The target is an HNH endonuclease.

Target sequence: MKQCKTCLDVKPLSEFYTNGKQPSGKQKFKPSCMICEENDRRSFVEEKRRILSEMFGDSCSVCGYDRCSAALEFHHVDPSVKEIKPSSLINNFSSIERMLAEVDKCILVCANCHREIHACVV

Starting binder sequence: PSEFERELDEKMDEVFLEVVERLIASKGEADKNRLNQELFQKSRVHYRALLAESGGEKEEEVYIFLMLFAKYEKRFLKIVAEVKAAN

All structures and binding outcomes below are computed predictions, with no laboratory measurement of affinity behind them.

The first step makes the binder mutations K74→R/L77→N. K74 forms a salt bridge with target D104, while L77 only grazes target M55 and F56. Predicted affinity is essentially unchanged, so the starting sequence remains the working design. The arginine keeps the salt bridge and adds hydrogen bonds to the backbone of target D104 and C106, and the asparagine bonds to that of M55. Burying polar groups costs them their bonds to water, which may explain why these additions bring no net benefit.

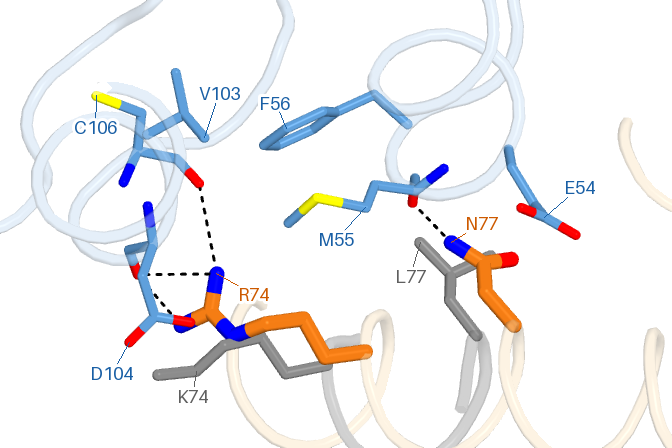
K74→R/L77→N near target M55, F56, D104 and C106, with old side chains in gray, new ones in orange and target residues in blue. Each close-up shows one of several predicted models, with close polar atoms joined by dashes; only those that persist from model to model count as bonds in the text.

Next comes Y47→P, in the binder's second helix, where the tyrosine brushes target V122. Computed binding goes down sharply, and the mutation is dropped. No reliable bound arrangement emerges. Proline lacks the amide hydrogen needed for helical hydrogen bonding, so a distorted helix is a likelier cause than the loss of one faint contact.

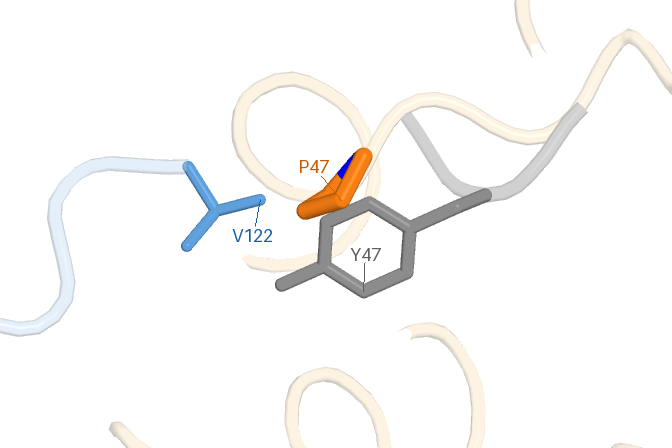
Y47→P beside target V122, overlaid on the earlier design's pose.

R44→L replaces an arginine in the same helix that lies against target V122. The result is a large predicted loss, and R44 stays. The variant cannot be placed on the target with confidence. Leucine suits helices and might seem a natural partner for valine, but the site may need arginine's reach or charge.

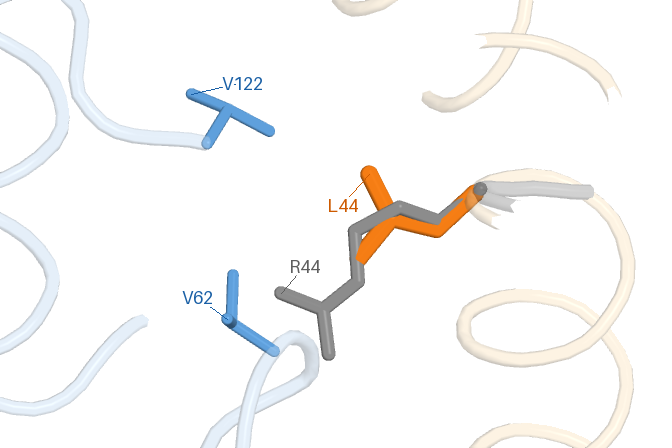
R44→L near target V62 and V122, overlaid on the earlier design's pose.

In the third helix, M67→R/A70→Q changes two residues that both rest on target V77. Predicted affinity rises, and this becomes the working design. R67 makes only glancing contact with V77, whereas Q70 lies against target V77 and I107 and hydrogen-bonds to the backbone of D104 and C106. Glutamine plausibly fills space that alanine left empty while finding partners for its amide, although this step alone cannot divide the credit.

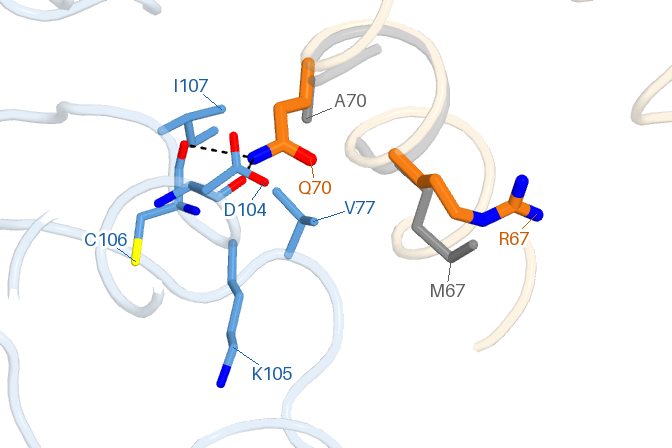
M67→R/A70→Q with target V77, D104, C106 and I107.

N33→L/Q37→I makes two polar positions in the second helix hydrophobic. N33 touches target S59, and Q37 contacts target C63 and hydrogen-bonds to its backbone. Computed binding falls steeply, and the pair is discarded. The modelled complex is too uncertain to read. Neither new side chain can form hydrogen bonds with this target loop, but either mutation could be responsible.

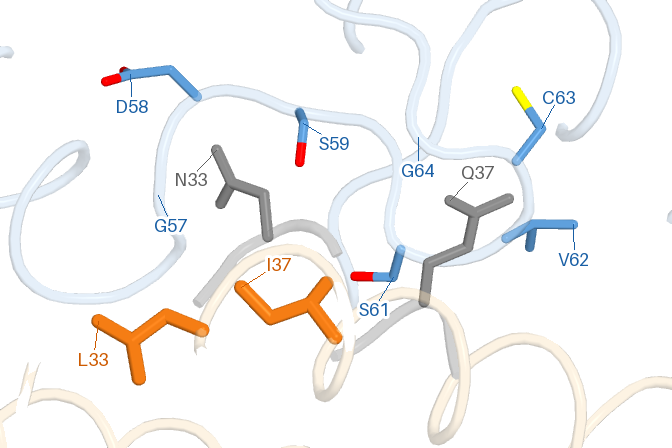
N33→L/Q37→I near target S59 and C63, overlaid on the earlier design's pose.

The following step is N36→S/F40→L. N36 lightly touches target S61, and the ring of F40 sits against target V62. A large predicted loss follows, leaving the working design as it was. No dependable pose is found. Both side chains shrink, which could leave the loop poorly supported.

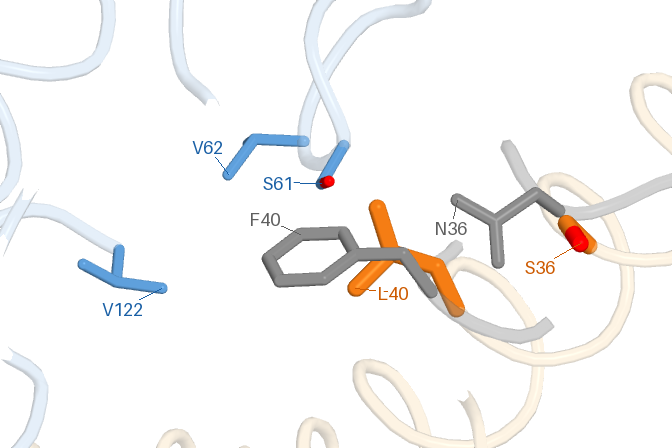
N36→S/F40→L with target S61 and V62.

F40→L is then made alone, again replacing the ring that meets target V62. Predicted affinity drops heavily, and F40 is retained. Once more the binder has no convincing placement, so this mutation is enough to produce a loss like that of the preceding pair. Hydrophobicity alone seems insufficient here; the broad, flat face of phenylalanine probably matters.

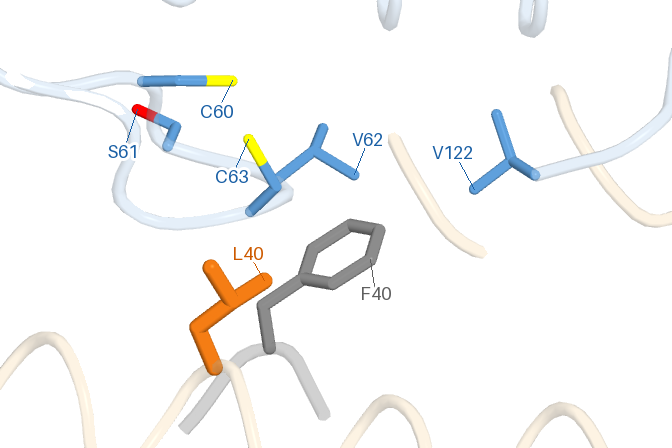
F40→L with target S61, V62 and V122.

F40→Q/K74→N alters both contacting helices. F40 covers target V62, while K74 holds target D104 through a salt bridge and a backbone hydrogen bond. Computed binding goes far down, and neither mutation is kept. The bound structure is again uncertain. Losing the ring could suffice, given the leucine result, though removing the lysine's charge may add to the damage.

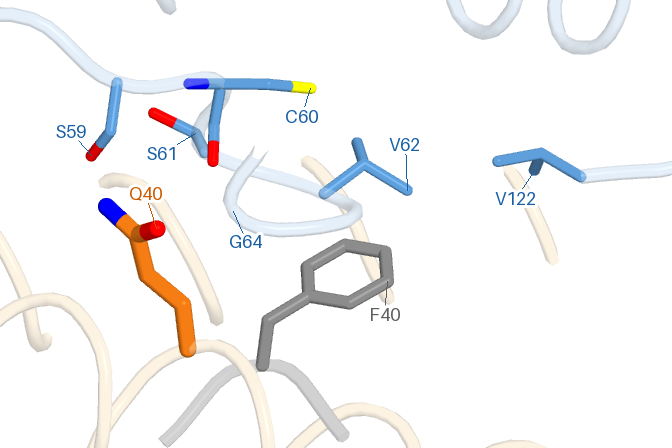
F40→Q with target S61, V62 and V122.

Q41→E/R48→N changes two hydrogen-bond donors, which reach the backbone of target V62 and V122, respectively. This brings a predicted loss, and the pair is set aside. E41 hardly meets target V62, and N48 has no persistent partner. Charged glutamate cannot donate a hydrogen bond as glutamine does, and asparagine is probably too short to stand in for arginine. Their separate effects are unknown.

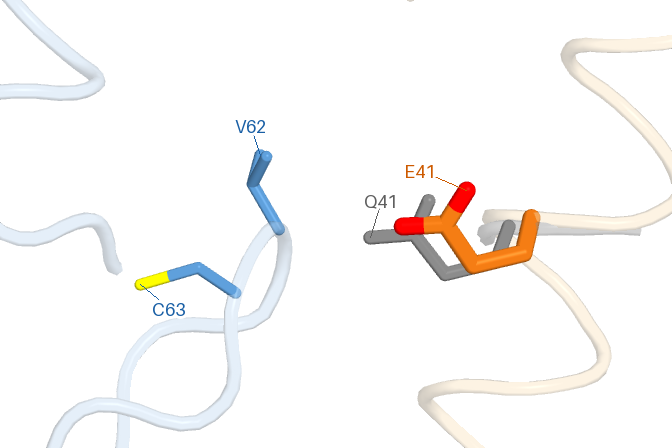
Q41→E beside target V62 and C63.

The binder's own V62, in the third helix, leans on target V122 and is now mutated, V62→Q. Computed binding holds level, so the working design keeps valine. The glutamine touches target I117, C120 and V122 and bonds to the backbone of I117 and V122, but binder Y63 loses its hydrogen bond to target D78. The gains and the loss may simply cancel.

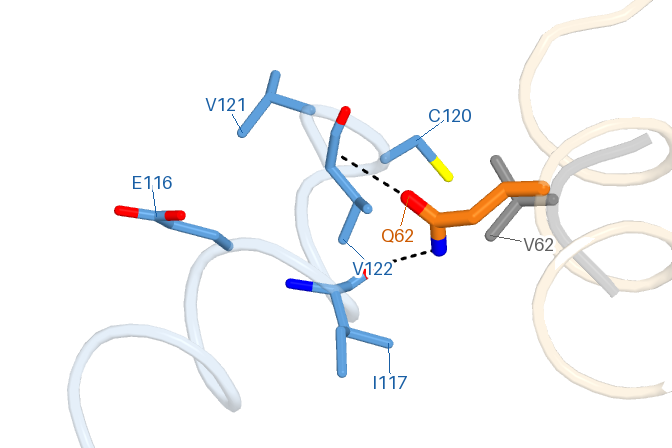
Binder V62→Q with target I117, C120 and V122.

L66→V shortens a side chain that spans target V77 and I117. Predicted affinity falls a long way, and leucine stays. The valine reaches only V77, and binder V62 loses contact with target V122. Valine is both shorter and less favorable in a helix, so it may loosen the packing of this whole region.

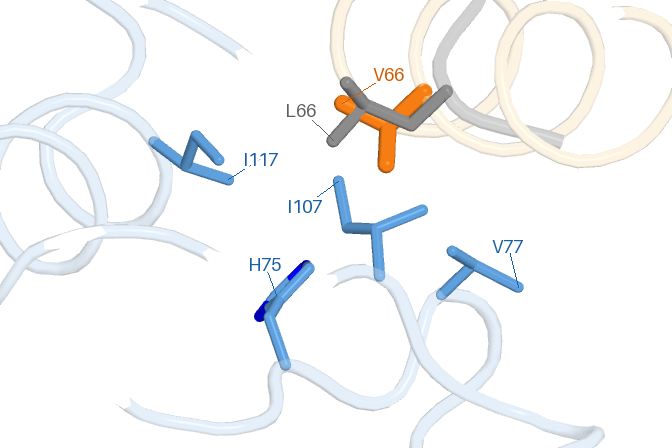
L66→V with target V77 and I117.

Q37→S replaces the glutamine that touches target C63 and bonds to its backbone. Computed binding goes up, and the mutation joins the working design. Serine still touches C63 but gives up the hydrogen bond. Elsewhere, binder N33 bonds to the backbone of target G57 and binder Y63 meets target P79, while binder E59 and L66 lose contact with target C120 and I117. These mixed changes do not clearly explain the gain; a smaller residue may let the helix settle differently against the loop.

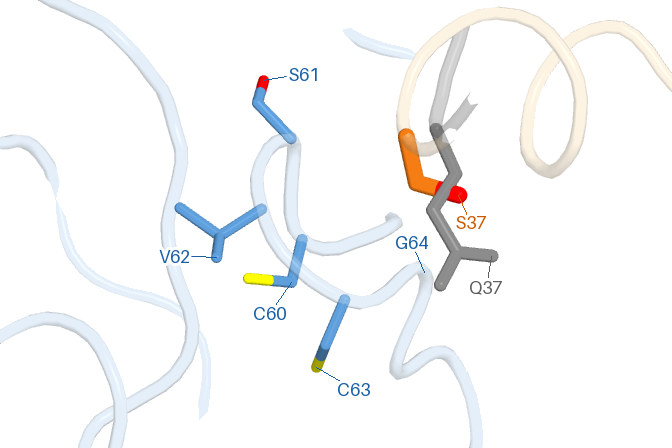
Q37→S with target V62, C63 and G64.

L77→F changes a binder leucine that only skims target M55. The outcome is a predicted gain, and phenylalanine is carried forward. Its ring lies against target M55, F56 and G57, apparently reaching a hydrophobic patch that leucine scarcely used. The second helix also adjusts: binder N33 trades its hydrogen bonds to target G57 and S59 for one to the backbone of D58, binder N36 bonds to target S61, and binder S37 leaves target C63.

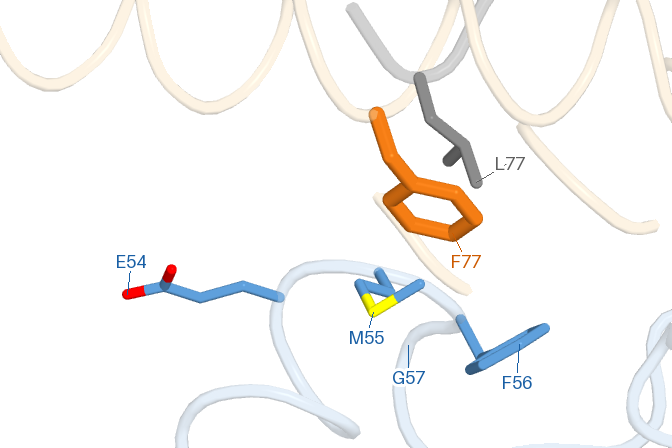
L77→F with target M55, F56 and G57.

In R44→Q/K58→F, the arginine rests against target V122, and the lysine has no lasting contact with the target. Computed binding goes down substantially, so both are restored. Q44 still touches V122, F58 finds no partner, and binder R48 shifts its backbone hydrogen bond from target V122 to V121. These contacts explain little. A need for arginine at position 44 would fit the earlier leucine result, but the mutation at 58 could also contribute.

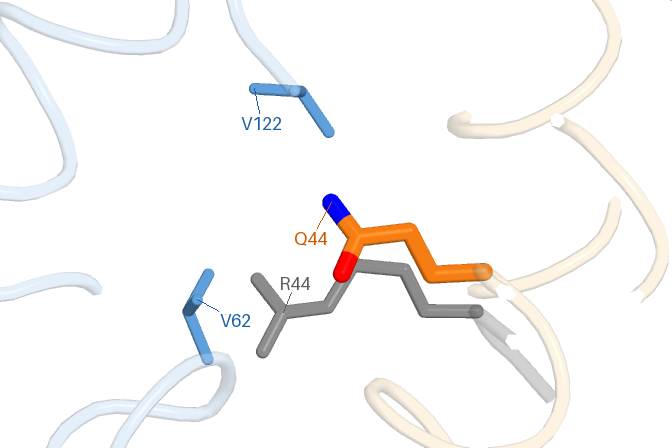
R44→Q with target V62 and V122.

K74→W exchanges the lysine that pairs with target D104 and bonds to its backbone. The predicted loss is large, and K74 remains. Tryptophan makes only marginal contact with D104, and both polar interactions disappear. Since the arginine variant kept the salt bridge and held its ground, positive charge on a long, flexible side chain is the likely requirement.

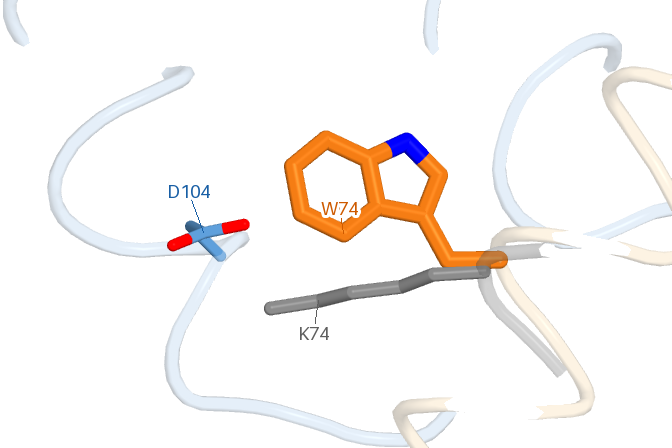
K74→W beside target D104.

The next step is E59→I/Q70→W. Binder E59 again touches target C120 in the working design, while Q70 contacts target V77 and I107 and bonds to the backbone of D104 and C106. Predicted affinity falls sharply, and the pair is rejected. I59 still meets C120, and W70 keeps most of glutamine's contacts but loses the bond to C106. Binder N33 and F40 also slip from target D58 and S61. The bulky ring may displace the binder, though its effect is not isolated.

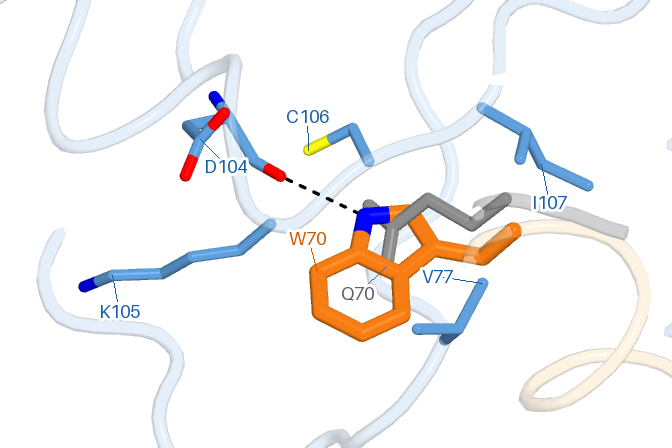
Q70→W with target V77, D104, C106 and I107.

E59→M changes only the glutamate beside target C120. Computed binding goes down, and E59 is kept. Methionine makes just a faint contact with the cysteine. That small difference hardly explains the loss, but glutamate's charge or polarity may be useful here, which would also fit the isoleucine variant.

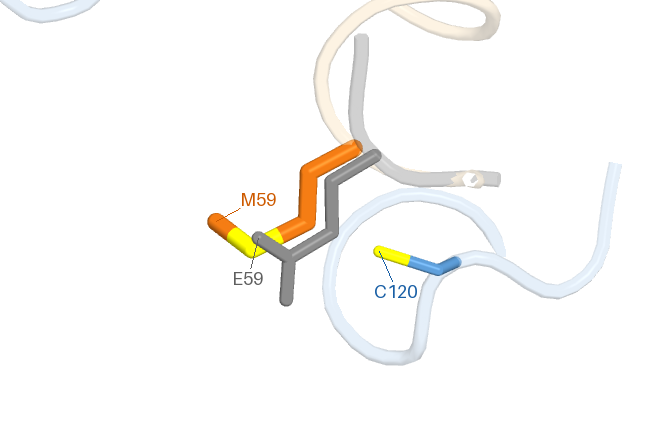
E59→M beside target C120.

R67→M returns the original residue to a position where arginine only brushes target V77. Predicted affinity stays about the same, and the working design keeps R67. Methionine regains closer contact with V77 to no evident advantage. Position 67 thus accepts either residue, which points to A70→Q as the source of the earlier joint gain.

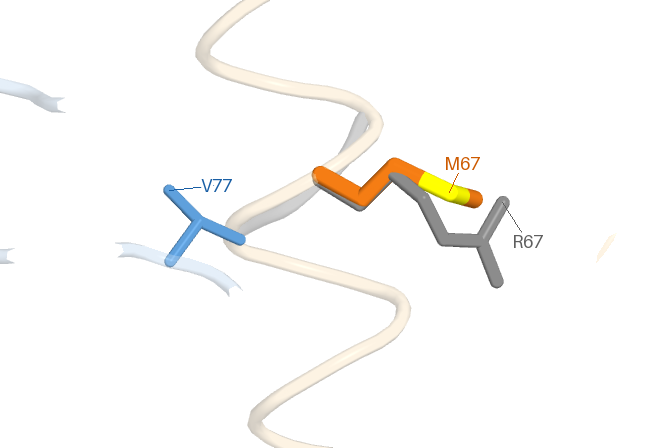
R67→M beside target V77.

N36→T replaces the asparagine that now hydrogen-bonds to target S61. A large predicted loss results, and N36 stays. Threonine touches S61 without bonding to it, and binder N33 and F40 lose their packing against target D58 and S61. Asparagine's amide probably positions this part of the helix in a way that a shorter, branched side chain cannot.

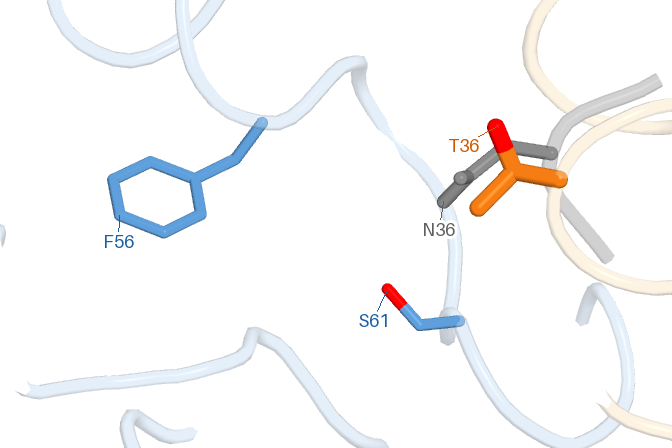
N36→T with target F56 and S61.

The best design overall carries Q37→S/M67→R/A70→Q/L77→F. Its predicted binding is far stronger than that of the starting design, and its interface is modelled with confidence.

Final binder sequence: PSEFERELDEKMDEVFLEVVERLIASKGEADKNRLNSELFQKSRVHYRALLAESGGEKEEEVYIFLRLFQKYEKRFFKIVAEVKAAN

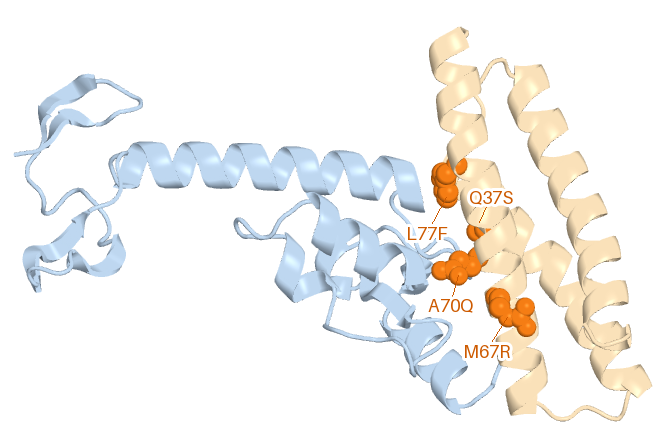
The final complex, with the target in pale blue, the binder in pale orange and the side chains that differ from the start as orange spheres.

Against this target, the predictions favor two helices that combine well-fitted hydrophobic side chains with polar groups able to reach the target's backbone. Along the target loop from D58 to C63, the binder's second helix does best with asparagine at 36 to bond to S61, a small serine at 37 and phenylalanine at 40 to cover S61 and V62. Binder N33, Q41 and R48 supply backbone hydrogen bonds, though they were tested only in pairs, and arginine is preferred at 44, beside target V122.

On the third helix, the predictions favor leucine at 66 against target V77, glutamine at 70 to bond to the backbone of target D104 and C106, a positive charge at 74 for D104, and phenylalanine at 77 over target M55 and F56. Glutamate is preferred at 59, while binder positions 62 and 67 each tolerate a polar or a nonpolar residue. Binder Y63, F65, F69 and E73 also contact the target but remain untested.

The changes to avoid are proline within the second helix, smaller side chains at 36, 40 or 66, and hydrophobic replacements for the charged residues at 44, 59 or 74. Extra hydrogen bonds do not by themselves raise predicted affinity; the gains appear to depend on side chains whose size and chemistry both fit the site.